Mutating a nanobody against a YheE family protein

Our target is a YheE family protein from Bacillales, with this sequence: MIQHFQFKNMFENTQLPGWTFSFYFGGTKYAGNYHKDGRIEWTGPVPAEEKEESLKKQLHELMLFHVYE

The binder is a nanobody, numbered sequentially along its chain, and it starts as: EVQLVESGGGVVQPGRSLRLSCAASGFTFSSYTMHWVRQAPGKGLEWIGNIKSSGTARYNPSLKSLVTISRDDSTNTLYLQMNSLRAEDTAIYYCAREIIERDGDWVHIYFDYWGKGTLVTVSS

This is the structural model for those sequences.
């Protein structure tokens, strides 16, 4: 389960799309950049291959729920 | 003081349905997004879903066909309807209150209060 989801605007101009994010999953803190087109750039640990698709899906839902909605 | 109290757990047979309740007090329930989370024995926390103050609910995709979350703001009560229960649904079920906290440029989203949980055991 993703816990402690955090985000901020990537740019000082908050009209520009793009966000820096972090969250915890399984005791590991993941962080990265979420781009306007939905591309995710990990800036810390990269999720294991078997987890990555699930974490990206959960992150997309969190962005839709808290940022776009 | 904030309190969340889950109820409605117990032993049920596979394939049956069960409705859990979460009674809220000590805060303006109608203003908060509320969540259901469960923990199966020996496993981590699993998010079930949430419901906004507007009544809009979202669900864990792996559980979406099996669960429904609702709220009754007049009685300060959150509900979880579970259908077609399976042995893997055996878990402690918690309700939790979401907090959105702004800290400079950052937006933090976490659960500040949890209930004590109610145990659901699915057994034949």
């Amino acid at each position: 389960m993703i816990q402690h989801f955090q985000f901020k605007n990537m740019f000082e101009n908050t009209q520009l799309p793009g966000w820096t994010f972090s969250f915890y999953f399984g005791g590991t803190k993941y962080a990265g950049n979420y781009h306007k087109d939905g591309r995710i750039e990990w800036t810390g640990p990269v999720p294991a291959e078997e987890k990555e698709e699930s974490l990206k899906k959960q992150l997309h839902e969190l962005m839709l729920f808290h940022v776009y909605e | 003081e904030v309190q969340l109290v889950e109820s409605g757990g117990g032993v049920v047979q596979p394939g049956r349905s069960l409705r859990l309740s979460c009674a809220a007090s000590g805060f303006t329930f109608s203003s908060y997004t509320m969540h259901w989370v469960r923990q199966a024995p020996g496993k981590g926390l699993e998010w079930i879903g949430n419901i906004k103050s507007s009544g809009t609910a979202r669900y864990n995709p792996s559980l979406k066909s099996l669960v429904t979350i609702s709220r009754d703001d007049s009685t300060n009560t959150l509900y979880l309807q579970m259908n077609s229960l399976r042995a893997e649904d055996t878990a402690i079920y918690y309700c939790a209150r979401e907090i959105i906290e702004r800290d400079g440029d950052w937006v933090h989203i976490y659960f500040d209060y949890w209930g004590k949980g109610t145990l659901v055991t699915v057994s034949s």

What each mutation does is inferred from a model's assessment of the interface, so structures and outcomes alike are computed rather than measured.

We begin with V107F, and this mutant ranks lower than the starting design. Val107 sits in the binder's CDR3 loop, where it lies against the target's Phe7 and hydrogen bonds to it, backbone to backbone. With phenylalanine there, the nanobody cannot be placed reliably on the target. The larger ring may crowd the backbone pairing, but we have no trustworthy structure to check. Valine stays.

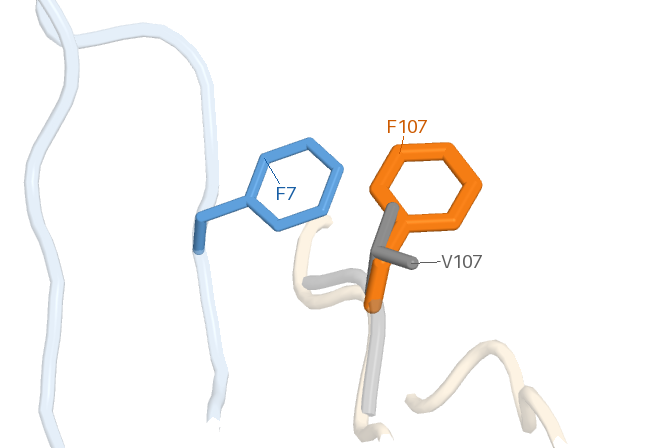
V107F beside the target's Phe7, with the old side chain in gray, the new one in orange and the target in blue. The close-ups each come from a single predicted structure, whose polar contacts are dashed; the text follows the consensus of the predictions, so the two can differ.

Two residues along, I109L is computed to be unfavorable. The binder's Ile109 pairs its backbone with that of the target's Phe5, and nestles among the target's Phe5, Phe7 and His66. Leucine only moves a branch of the side chain, yet the modelled complex becomes uncertain, leaving no contacts to explain the drop. The starting design remains the running best.

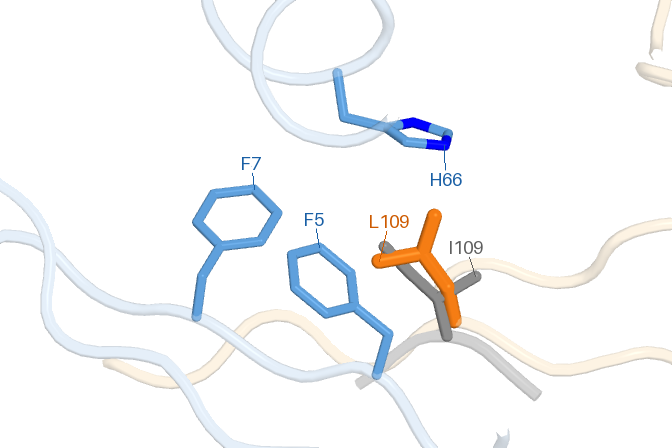
I109L with the target's Phe5, Phe7 and His66.

Still in CDR3, F111E ranks higher. The binder's Phe111 rests on Met1, the target's first residue, whereas glutamate only grazes it. A diminished contact does not account for a gain. Perhaps a negative charge suits the neighborhood of the target's amino terminus, though no salt bridge is seen. This mutant becomes the running best, and we carry Glu111 forward.

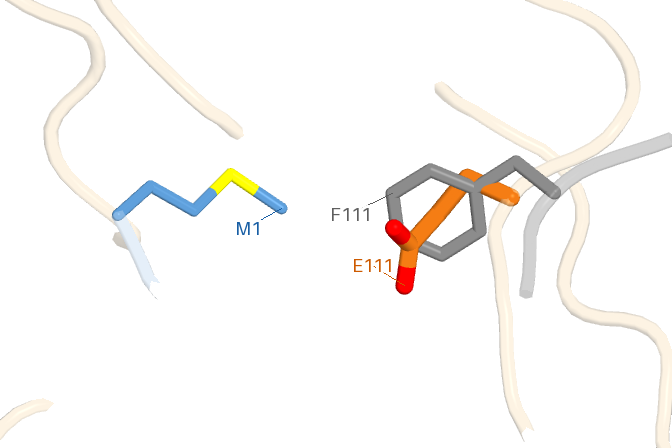
F111E next to the target's Met1.

E98D is predicted to be severely damaging. The binder's Glu98, at the base of CDR3, makes only glancing contact with Phe65 and His66 on the target's helix. Aspartate keeps the charge but is one carbon shorter, and the mutant has no dependable placement. That suggests reach matters here, and that a lightly touching residue can still be important. We keep glutamate.

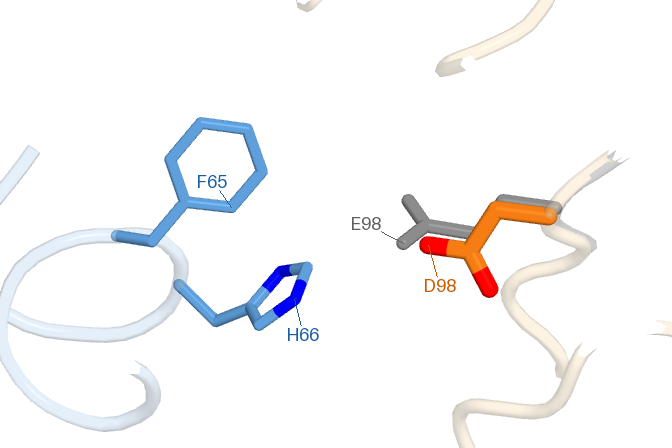
E98D near the target's Phe65 and His66.

Over in CDR2, K52N ranks about level with the running best. The binder's Lys52 leans on the target's Phe65 and forms a salt bridge with its Glu69. Asparagine keeps the contact with the ring and gives up the bridge. The charge pair therefore seems dispensable in this design, as salt bridges competing with water often are. With nothing gained, the mutation is set aside.

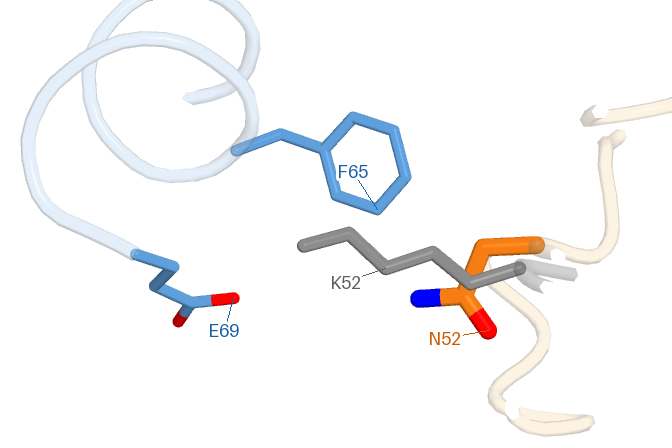
K52N with the target's Phe65 and Glu69.

I109Y is predicted to be tolerated, with no real change in rank. Tyrosine preserves isoleucine's backbone bond to the target's Phe5 and its contacts with Phe5, Phe7 and His66. Nearby, the binder's His108 switches its hydrogen bond from the target's Gln6 to His4, and the binder's Trp106 picks up the target's Phe21. Since a large ring fits, simple bulk is unlikely to explain the leucine result. Ile109 stays.

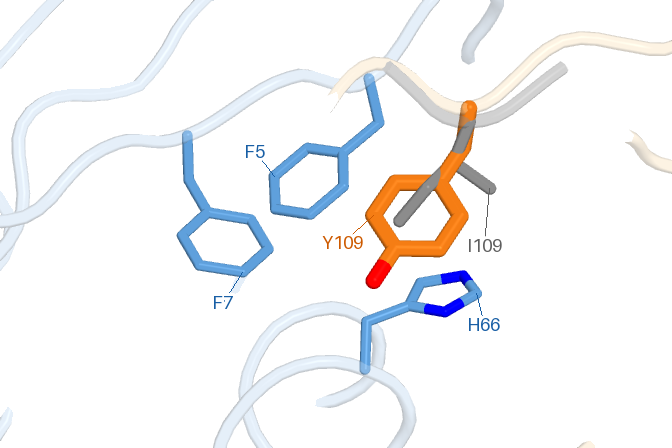
I109Y among the target's Phe5, Phe7 and His66.

With R58H, the ranking again hardly moves. Arg58, in the binder's CDR2, forms salt bridges to the target's Glu61 and Glu69 and lies against its Phe65. Histidine retains only the Phe65 contact, and the binder's Thr33 slips off that same ring. In this design, those losses carry no evident cost, but they bring no benefit either, so arginine remains.

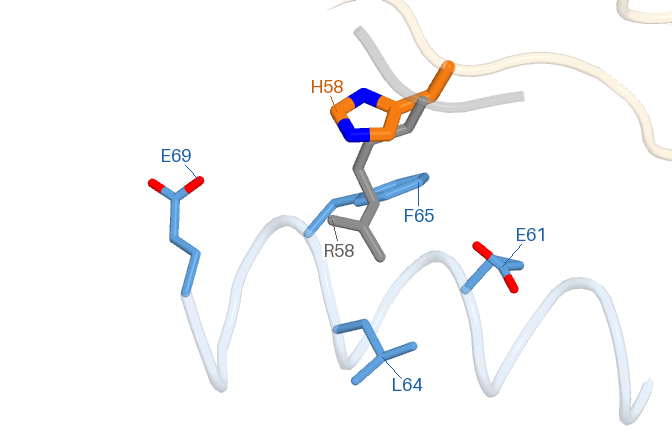
R58H facing the target's Glu61, Leu64, Phe65 and Glu69.

The mutant E98L ranks far lower. In place of the glutamate that skims the target's Phe65 and His66, we have a branched hydrocarbon, and the prediction no longer settles on a credible complex. Aspartate keeps the charge without the reach, while leucine offers no polar group at all. Together they suggest that the position needs a polar tip at the right distance. The running best is unchanged.

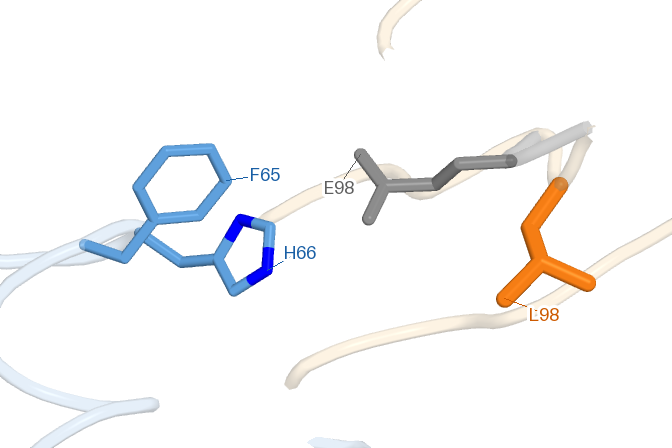
E98L laid onto the earlier design's pose, with the target's Phe65 and His66.

V107T is computed to be neutral. Threonine has nearly the shape of valine, and it keeps both the backbone hydrogen bond and the packing with the target's Phe7. Elsewhere, the binder's Leu45 loses a backbone bond to the target's Met1. Set beside phenylalanine, this suggests that a compact, beta-branched residue, well suited to strand pairing, matters more here than hydrophobicity. We continue with valine.

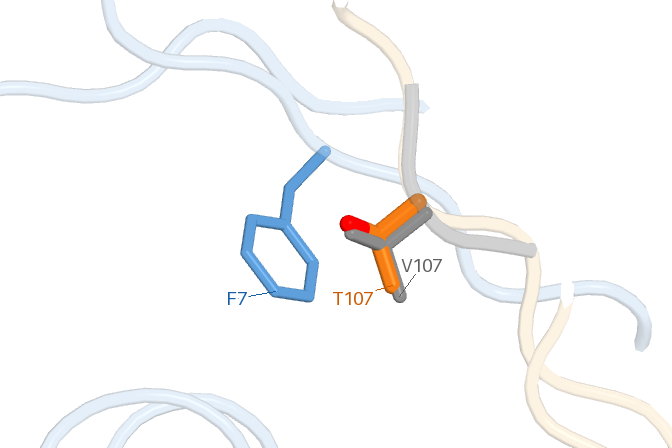
V107T against the target's Phe7.

I109M ranks neither higher nor lower to any real degree. Methionine reproduces the backbone bond to the target's Phe5 and touches the same Phe5, Phe7 and His66. As with tyrosine, the binder's His108 turns from the target's Gln6 toward His4. This patch appears to accept quite different shapes, which leaves leucine an unexplained exception. Methionine is not adopted.

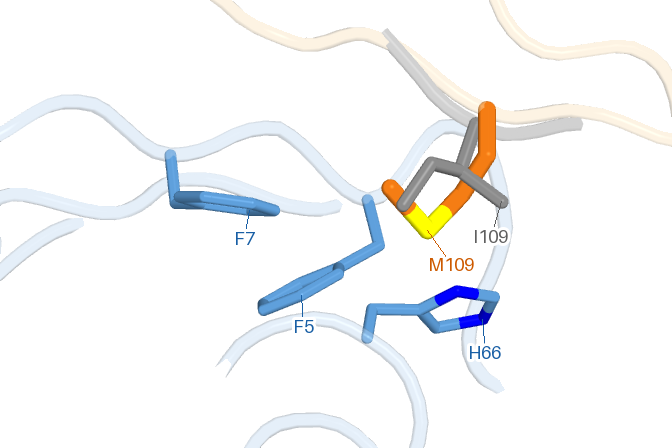
I109M alongside the target's Phe5, Phe7 and His66.

The CDR3 mutation D105L is predicted to be tolerated, without a gain. The binder's Asp105 lies against the target's Lys8, and leucine does the same. You might expect an acid beside a lysine to be valuable, but the modelled pair has no salt bridge, so plain contact may be all this position supplies. Aspartate is retained.

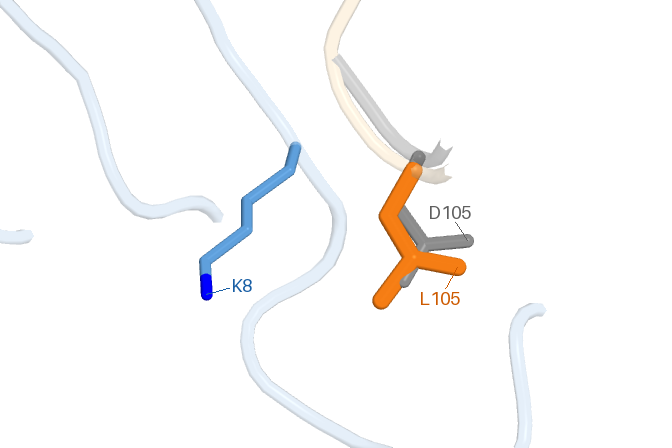
D105L beside the target's Lys8.

K52R is computed to be favorable. Like lysine, the binder's new arginine rests on the target's Phe65 and bridges to its Glu69, so the partners alone do not explain the improvement. Because asparagine drops the bridge at no cost, the benefit may come from how arginine's broad, flat end fits around Phe65. Arg52 joins Glu111 in the running best.

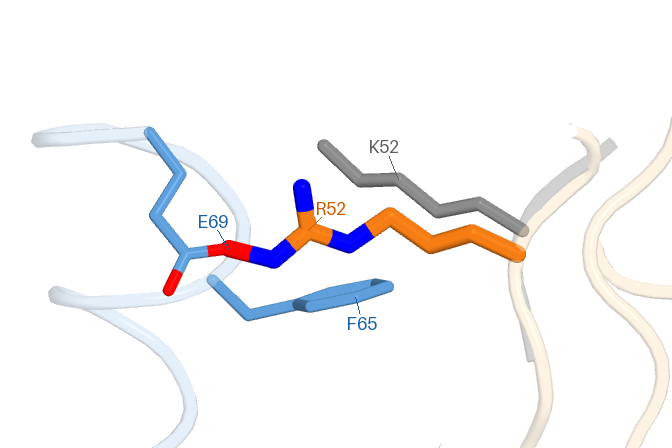
K52R with the target's Phe65 and Glu69.

Also in CDR2, N50V ranks far higher. Both asparagine and valine touch the target's Phe65, but valine offers the ring a nonpolar surface in place of an amide that is costly to bury. The binder's framework residue Trp47 also gains contact with Gln58, Glu61 and Leu62 of the target. A reasonable inference is that a better match at Phe65 lets the helix settle against this face of the nanobody. We carry Val50 forward.

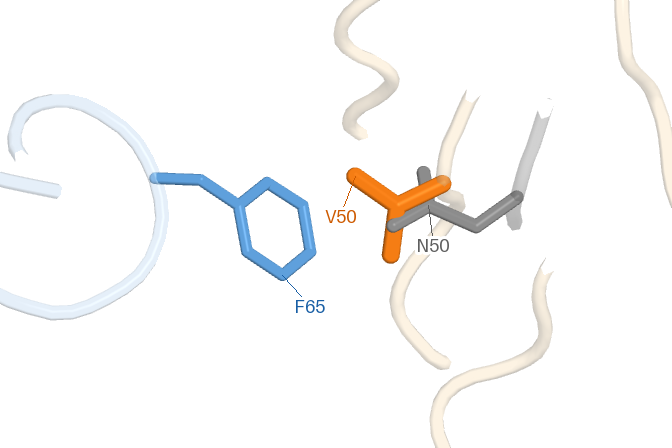
N50V against the target's Phe65.

H108Q leaves the rank essentially where it is. The binder's His108 touches the target's Gln6 and hydrogen bonds to it, and glutamine manages both, although the binder's Ile109 loses touch with the target's Phe7. An amide can often stand in for histidine as a hydrogen bonding partner, and it seems to here. The running best keeps histidine.

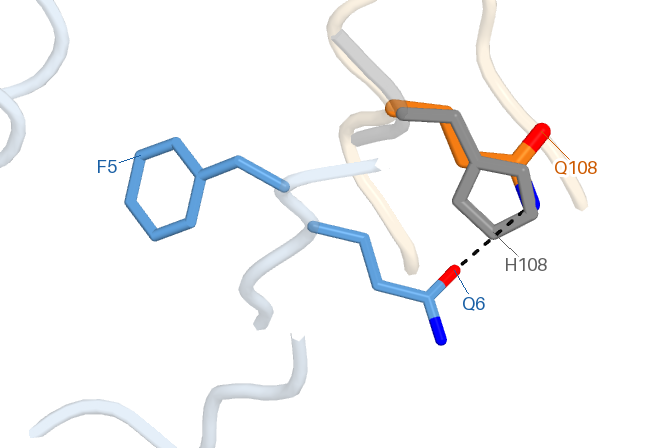
H108Q near the target's Phe5 and Gln6.

R58Y is computed to be strongly unfavorable. By now the binder's Arg58 lies along the target's Glu61, Leu64 and Phe65, with salt bridges to Glu61 and Glu69. Tyrosine holds only Leu64 and Phe65. The binder's Trp47 also parts from the target's Gln58 and Leu62, and the binder's Asn60 from that glutamine. Histidine gives up the bridges harmlessly in an earlier design, so charge may be only part of it. Tyrosine's bulk may unseat the helix, or the newer arrangement may depend more on arginine, which we keep.

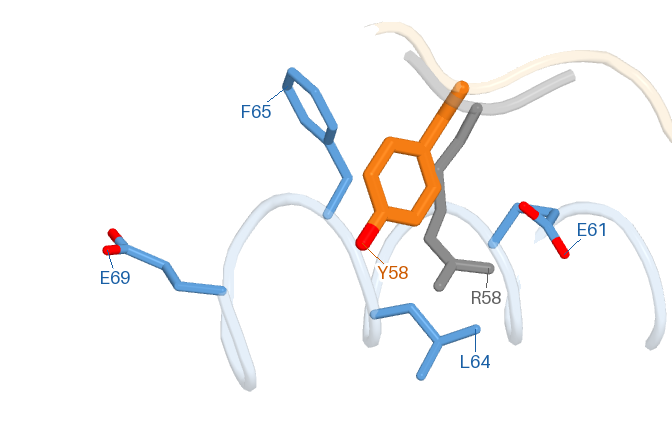
R58Y facing the target's Glu61, Leu64, Phe65 and Glu69.

E98Y ranks lower. In the running best, the binder's Glu98 now sits against the target's His66 and hydrogen bonds to it. Tyrosine does both, and the binder's Ile100 reaches His66 as well. However, the binder's Arg58, Trp106 and Tyr110 lose their packing with the target's Glu61, Thr20 and His4, respectively. The ring seems to deliver a polar tip at the price of disturbing the wider interface. Glutamate stays.

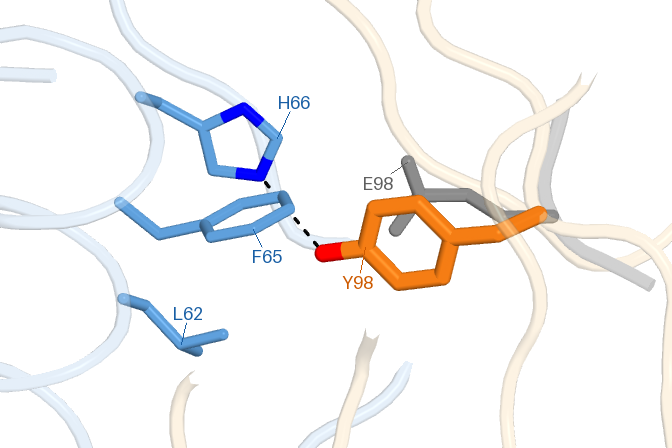
E98Y with the target's Leu62, Phe65 and His66.

W106K is predicted to be tolerated, ranking about the same. The binder's Trp106 spreads over the target's strands at Gln6, Phe7, Lys8, Thr20 and Phe21. Lysine merely brushes Gln6, Phe7 and Lys8, and the binder's Ile109 comes away from the target's Phe7. The contacts do not explain why this costs so little, a reminder that a broad footprint need not mean an essential residue. Tryptophan is kept.

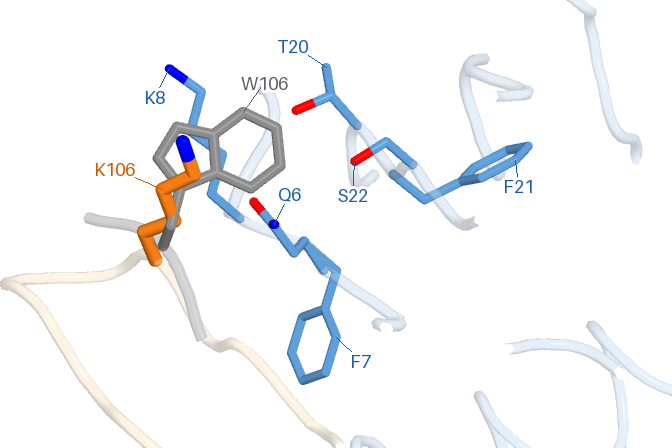
W106K over the target's Gln6, Phe7, Lys8, Thr20, Phe21 and Ser22.

The best design overall is N50V+K52R+F111E, which ranks far higher than the start and has a confidently predicted interface. Its sequence is: EVQLVESGGGVVQPGRSLRLSCAASGFTFSSYTMHWVRQAPGKGLEWIGVIRSSGTARYNPSLKSLVTISRDDSTNTLYLQMNSLRAEDTAIYYCAREIIERDGDWVHIYEDYWGKGTLVTVSS

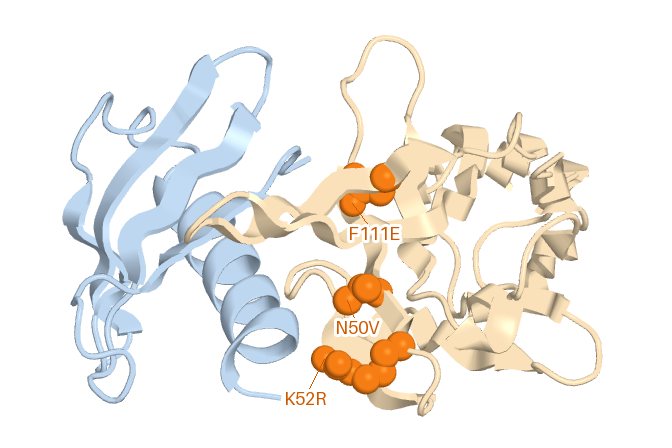
The whole final complex, with the target in pale blue, the binder in pale orange and the side chains of N50V+K52R+F111E as orange spheres.

So what does this target want from a binder? Around the helix bearing its Phe65, the predictions favor a small hydrophobic residue at binder position 50, where valine gives the largest gain, and arginine at 52. In the final model, that arginine hydrogen bonds to the backbone of the target's Phe65, while the binder's Arg58 supplies the salt bridges to the target's Glu61 and Glu69, and the binder's Trp47 lies along the helix. Opposite the target's His66, they favor glutamate at binder position 98 over every alternative tried.

Along the target's strand, the predictions favor a CDR3 that pairs its backbone with the target's Phe5 and Phe7. Binder position 107 takes a compact valine or threonine, and 109 takes isoleucine, methionine or tyrosine. Positions 105, 106 and 108 each accept the one substitution tried. Near the target's Met1, glutamate is preferred to phenylalanine at binder position 111, for reasons the contacts leave open.

The changes to avoid in the binder, as far as the predictions go, are phenylalanine at 107, leucine at 109, tyrosine at 58, and a shorter, nonpolar or bulkier replacement for Glu98.